Side-chain substitutions in a minibinder for a GNAT acetyltransferase

The starting design was an 83-residue minibinder set against a GNAT family N-acetyltransferase from Cytophagales.

Target sequence: MIDTNRLSIRPLTLDQLRLHLAGGTALEDEFGALPGHREVVEPLLSILKHFTIPFLQNPNRQPLYDTIWIARDRTLNQFVADAKFKGAPDEEQTVEIGYGTYPAFQRRGYMTELVGGLVAWALKQSGVRRVTAETAVTNTASQAVLLNNGFHPFAQDEHTRWWERER

Starting design: MKFEEMTHEQQVAVLTNLLDLIKRFENGEPGEGEIIEGILDSLKLIVSDEEYDEASKKSNEEIAAYARKVWFDAAISDAYDKN

Folding the sequences together gives this model.
């Protein structure tokens, strides 16, 4: 459970993931939020159906590192972005994050705020000393989000830049 | 053309097709040899030539399991890392 200046950031439960997948206003109704611009499209739809939901049903997995963390702007009372970790911390105490702002809410600093909240939360967890992310080399907006959150690049190929932030 | 060089629409199409093939294999649908051939064709687009060569030597069950891991990594990258 994470609260930033504008955002309430919450990990979805298994039942809430099912509402997220169902579309329409089902998830908004669950949270008492107003309908807006949240959508689940491919490949995220297939990720949820075939990986995330089964992973949350597996008691040997760590749900906070598999589920979606959804961000709601408290003033708008609308969902504006989401993110997830790409699995539990590895043997090098590293987690990787991915994130996205819903198109209607891009360029309003939400992504920087969401990533900031999640990274701060992750680096306080037992067994997490490093957070990584990857961006396309051409995606300057996403790169700025990471730079604003204290990430630095550590590897790159023709298409992808890898970023890290340590405790 | 490698996966990274494709448009987003092309990438989603490759991922959609690959996952369909993986599910058909896991469900035991007829035409296993053709299904595995399709999985290997998709892997050739996504992974390095070295990784493809190693995958092509595996059993059909190992190929499908590997493809499921490759699918997940590529799909997560497409859904989140390309915003």
């Amino acid at each position: 459970m994470i609260d930033t200046n504008r955002l309430s950031i919450r990990p979805l439960t298994l039942d809430q993931l099912r509402l997220h997948l169902a579309g329409g206003t089902a998830l908004e109704d669950e949270f008492g939020a107003l309908p807006g611009h949240r959508e689940v499209v491919e490949p995220l739809l297939s990720i949820l159906k075939h990986f995330t939901i089964p992973f949350l049903q597996n008691p040997n997995r760590q749900p906070l590192y598999d589920t979606i963390w959804i961000a709601r702007d408290r003033t708008l009372n609308q969902f504006v972005a989401d993110a997830k970790f790409k699995g539990a911390p590895d043997e090098e105490q590293t987690v990787e994050i991915g994130y996205g702002t819903y198109p209607a809410f891009q360029r309003r600093g939400y992504m920087t705020e969401l990533v900031g909240g999640l990274v701060a939360w992750a680096l306080k967890q037992s067994g997490v000393r490093r957070v990584t992310a990857e961006t396309a080399v051409t995606n300057t907006a996403s790169q700025a989000v990471l730079l604003n959150n204290g990430f630095h690049p550590f590897a790159q190929d023709e298409h992808t830049r890898w970023w890290e932030r340590e405790r | 053309m490698k996966f990274e060089e494709m448009t987003h629409e092309q990438q989603v199409a490759v991922l959609t097709n690959l996952l369909d093939l993986i599910k058909r294999f896991e469900n035991g649908e007829p035409g296993e040899g053709e299904i595995i051939e399709g999985i290997l064709d998709s892997l050739k687009l996504i992974v390095s030539d070295e990784e493809y060569d190693e995958a092509s030597k595996k059993s059909n069950e190992e190929i499908a399991a590997y493809a499921r891991k490759v699918w997940f990594d590529a799909a997560i990258s497409d859904a989140y890392d390309k915003n």

Binder helix 4 supplied much of the interface, laying W71, F72 and A75 across a nonpolar patch formed by target P43, I47, F51 and F55. In the following loop, binder Y80 lay among target L44, D82, K84, G98 and Y99. Binder helix 1 met target H50, and binder E4 touched target H159.

Every structure, gain, loss and unchanged result here was estimated by computation rather than measured. The parent sequence means the best design at each point, and residues belong to the binder unless assigned to the target.

1. The binder was altered by F72->E, and its predicted grip loosened greatly. F72 had rested against target F51 and F55, whereas the variant could not be placed reliably. A carboxylate probably suited this aromatic surface poorly.

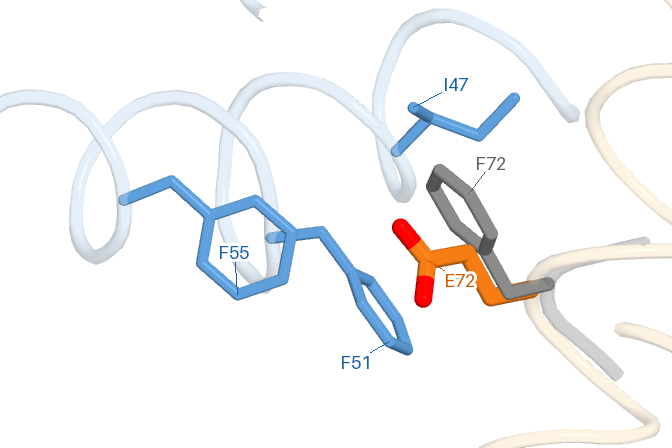
F72->E near target I47, F51 and F55, with the old side chain gray, the new one orange and target residues blue. Only one of the repeated predictions is pictured each time, with dashes for its possible hydrogen bonds; only those that persist from model to model count as bonds in the text.

2. The binder bearing W71->M + A75->V was predicted to stick far worse than the parent sequence. Methionine kept target I47 and F51 but lost target S46. Valine added target L44, while A79 left target P43 and R68 lost its hydrogen bond to target H50. Either the missing ring or crowding by valine could have been responsible.

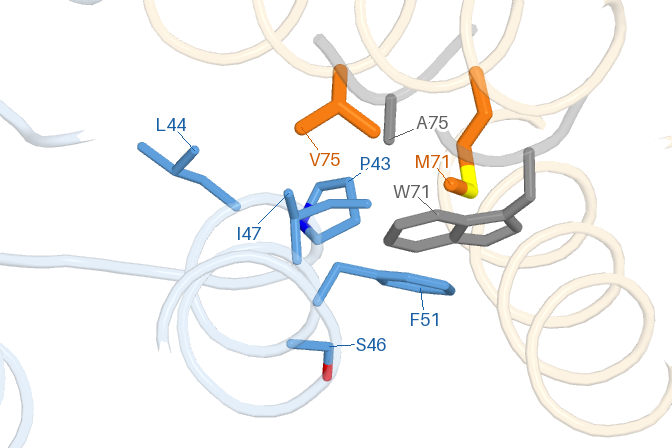
W71->M + A75->V with target P43, L44, S46, I47 and F51.

3. With F72->L + K82->G, predicted affinity improved. Leucine retained target F51 and F55 and added target I47. K82 had only grazed target N139, whereas glycine hydrogen-bonded to it through the backbone. Better nonpolar fit or a more flexible tail may have helped, but the effects were not separated. Both substitutions entered the parent sequence.

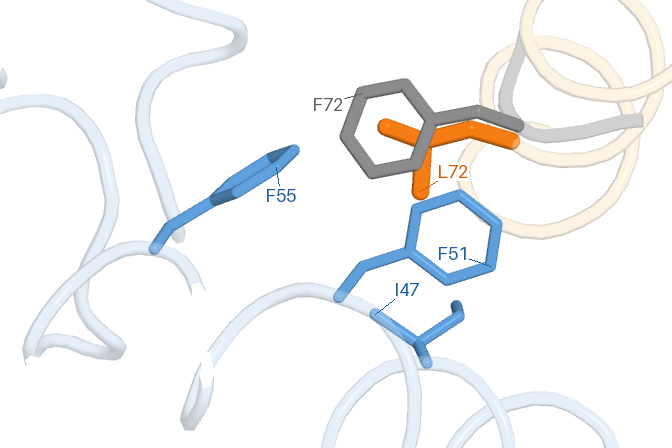
F72->L with target I47, F51 and F55.

4. For the E4->K variant, binding was expected to be stronger than the parent's. Lysine kept the contact with target H159, adding a salt bridge to target E134 and a hydrogen bond to target T160. A positive charge plausibly complemented this acidic spot, and K4 was carried forward.

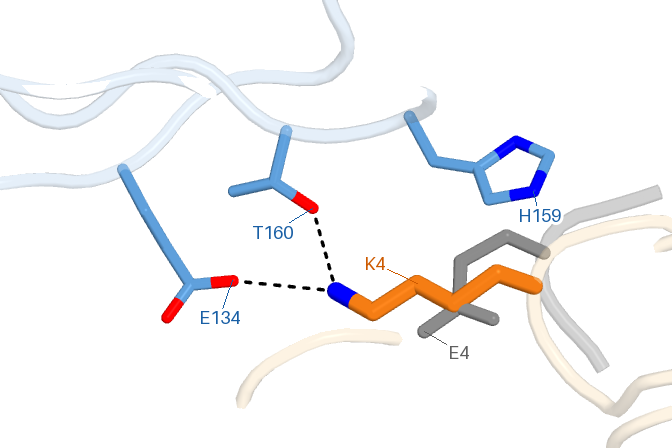
E4->K with target E134, H159 and T160.

5. Relative to the parent sequence, R68->K gave a roughly equivalent predicted binder. Lysine still touched target F51 but lacked arginine's hydrogen bond to the backbone of target H50, suggesting that this bond contributed little. The parent kept R68.

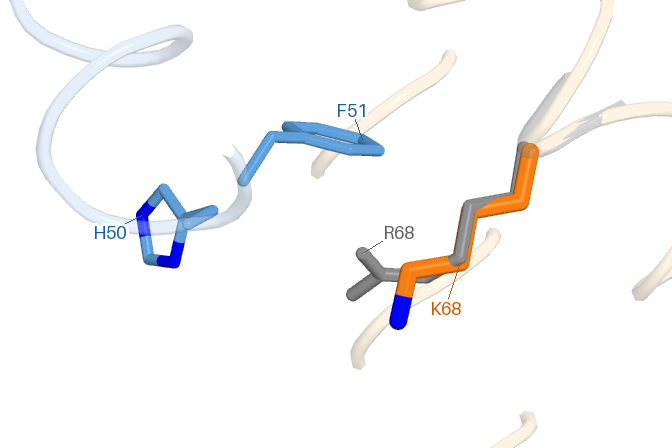
R68->K with target H50 and F51.

6. The substitution D81->M loosened the modelled grip. Aspartate's salt bridge to target K86 gave way to methionine contacts with target T135, A136 and T160. Elsewhere, K4 lost its salt bridge and L72 left target F55. The longer, nonpolar side chain may have unsettled the surrounding interface.

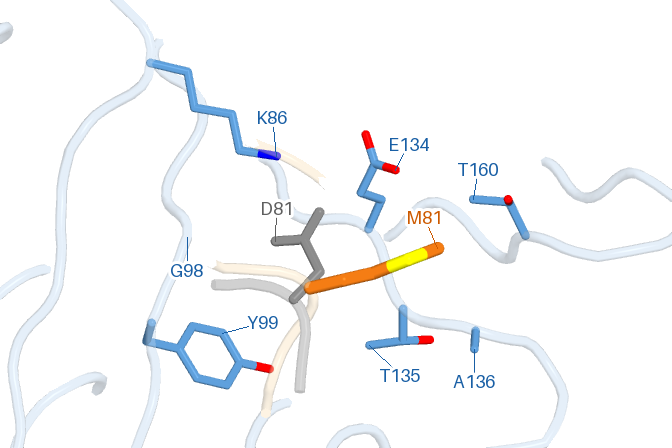
D81->M with target K86, E134, T135, A136 and T160.

7. The binder bearing Y80->V was predicted to hold far less well than the parent. Tyrosine had filled a broad site, hydrogen-bonding to target D82 and, backbone to backbone, to target Y99. Valine touched only target G98. It was probably too short for the site, and it had no hydroxyl to offer.

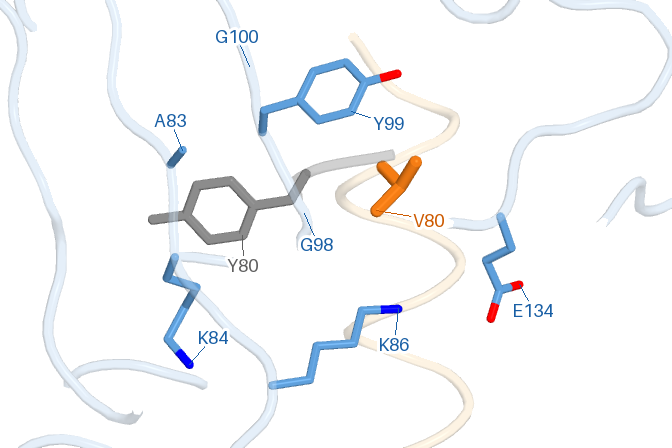
Y80->V with target A83, K84, G98 and Y99.

8. With D81->F, computed affinity worsened. The ring lay against target I97, G98, A133 and E134, but the salt bridge to target K86 disappeared, as did the bond from G82 to target N139. As with methionine, nonpolar bulk seemed ill suited to these charged surroundings.

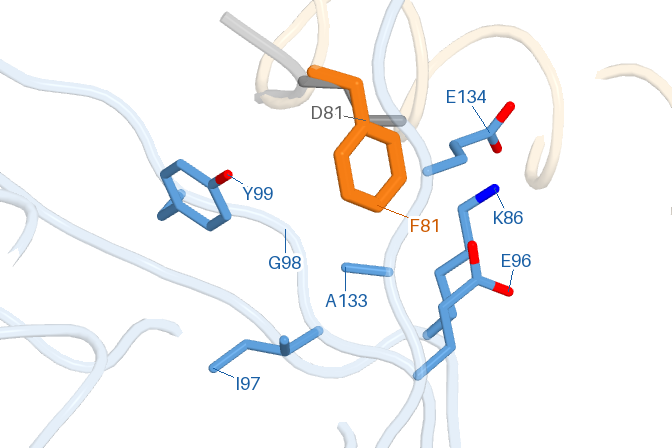
D81->F with target K86, I97, G98, A133 and E134.

9. For K4->T + A75->V, binding was expected to be far weaker than the parent's. No dependable bound arrangement emerged. Threonine could not reproduce lysine's salt bridge to target E134, and valine may have crowded target P43 and I47, but this variant alone could not apportion the loss.

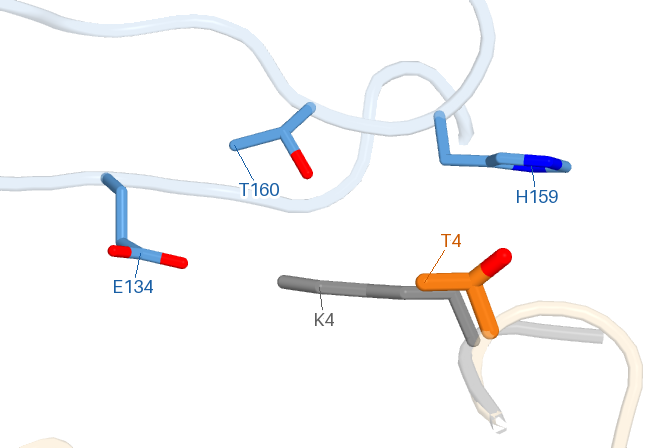
K4->T, with the variant laid onto the earlier design's pose, near target E134, H159 and T160.

10. Relative to the parent sequence, K4->T alone made a poorer predicted binder. Threonine lost the links to target E134 and T160 and scarcely reached target H159, supporting the value of lysine's length and charge. The decline was smaller than in variant 9, implying that A75->V had added its own cost there.

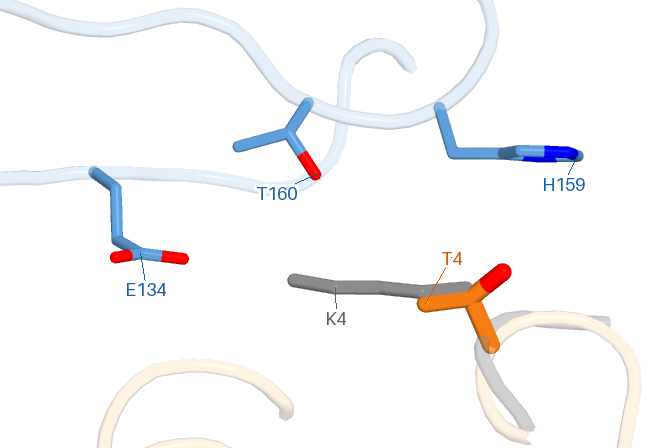
K4->T with target E134, H159 and T160.

11. The binder was altered by D81->N, and its predicted grip stayed about the same. The salt bridge to target K86 vanished, but so did a close approach of like charges at target E134. The N81 backbone bonded to target N139, and S77 bonded to target K86. Losing the salt bridge therefore seemed insufficient to explain variants 6 and 8. The parent kept D81.

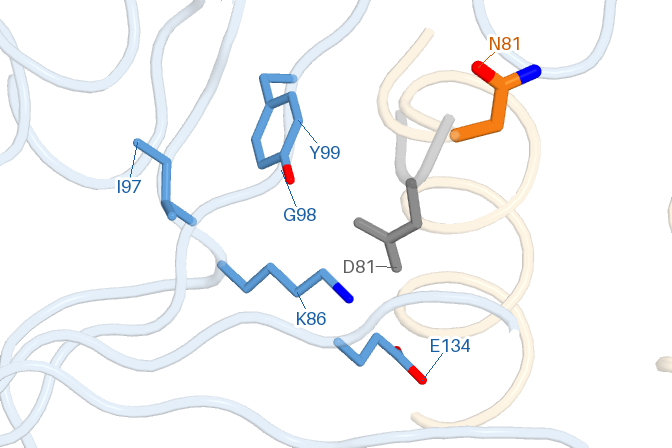
D81->N with target K86, G98, Y99 and E134.

12. The binder bearing L72->W was modelled as sticking far worse than the parent. Tryptophan met target I47, F51 and F55 just as leucine had, so its partners did not explain the loss. However, K4 lost its salt bridge and A79 left target P43, suggesting that the large ring shifted the binder.

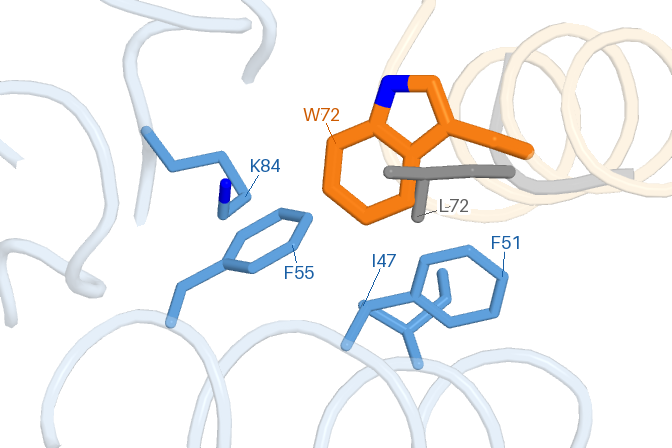
L72->W with target I47, F51, F55 and K84.

13. With D78->V, predicted affinity improved. Both side chains touched target P43, but valine presumably suited the nonpolar proline ring better than a carboxylate did. Nearby, A79 gained target L44, S77 bonded to target K86, and D81 exchanged its charge interactions for a backbone bond to target N139. V78 joined the parent sequence.

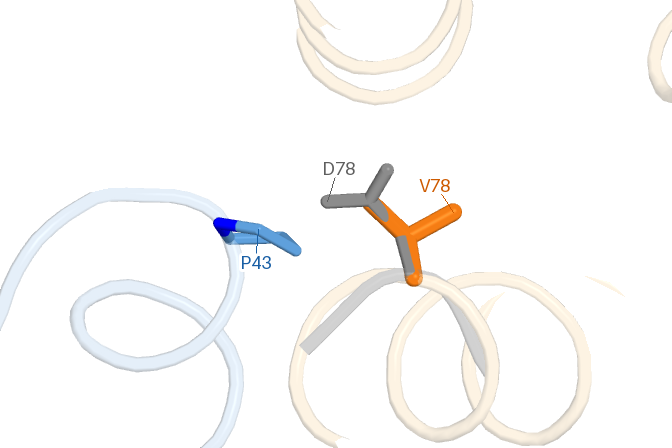
D78->V with target P43.

14. For the I76->Q variant, expected binding was on par with the parent's. Isoleucine had leaned on target K84 and K86. Glutamine hydrogen-bonded to the former and still touched the latter, while S77 lost its bond to target K86. These changes may have cancelled, and I76 stayed.

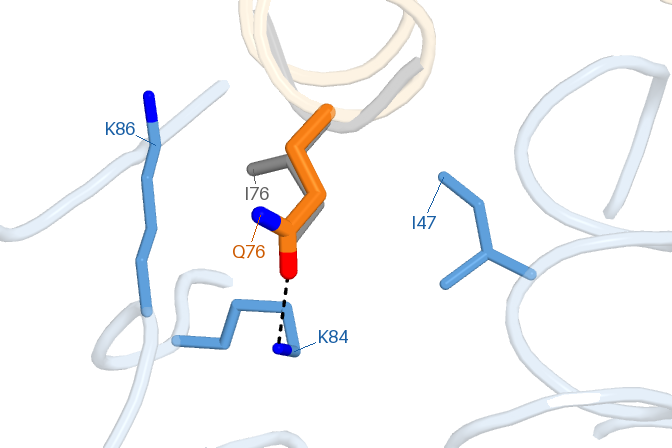
I76->Q with target I47, K84 and K86.

15. Relative to the parent sequence, N83->R made a comparable predicted binder. Arginine gave up the hydrogen bond to target N139 but preserved the backbone bonding to target T101. The main chain apparently mattered more here than the side chain, and N83 was retained.

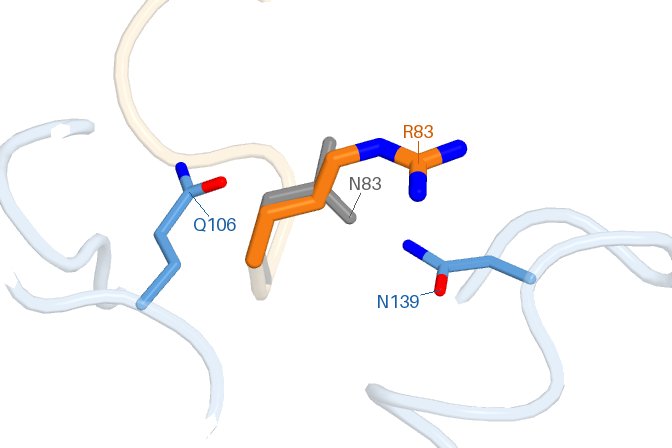
N83->R with target Q106 and N139.

16. The paired substitutions L19->S + A79->I greatly loosened the computed grip. Leucine had covered target H50 and F51, whereas serine made no lasting contact, and K23 also left target H50. Isoleucine met target P43 and L44, as alanine had. Lost nonpolar contact, crowding at position 79, or both could have explained the decline.

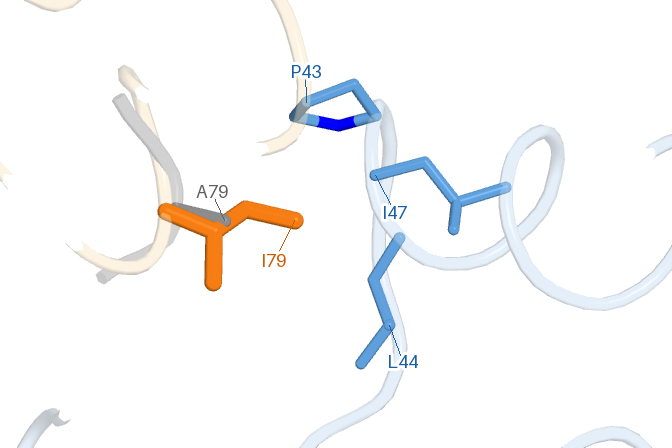
A79->I with target P43, L44 and I47.

The best design overall was variant 13, carrying E4->K + F72->L + D78->V + K82->G. It was predicted to bind far better than the start, with a confidently modelled interface.

Final design: MKFKEMTHEQQVAVLTNLLDLIKRFENGEPGEGEIIEGILDSLKLIVSDEEYDEASKKSNEEIAAYARKVWLDAAISVAYDGN

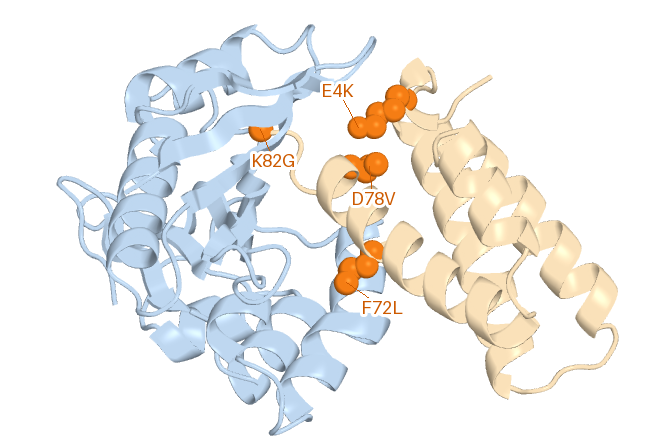
The whole final complex, with the target pale blue, the binder pale orange and side chains that differ from the start as orange spheres.

The predictions favored a closely fitted nonpolar face on binder helix 4, opposite target P43, L44, I47, F51 and F55. Leucine suited position 72, where glutamate and tryptophan fared badly, and valine was preferred to aspartate at 78. Position 75 appeared to need a small side chain. W71, A79 and L19 of helix 1 also seemed worth keeping, although they were changed only in paired substitutions.

Beyond that face, the predictions favored tyrosine at 80, reaching target D82, and lysine at 4, pairing with target E134. Position 81 accepted a small polar residue, charged or neutral, while the tail around G82 bonded mainly through its backbone. Positions 68, 76 and 83 tolerated the alternatives tried. The changes to avoid were negative charge or excess bulk against the nonpolar patch, large nonpolar residues at 81, and shortened side chains at 4 or 80.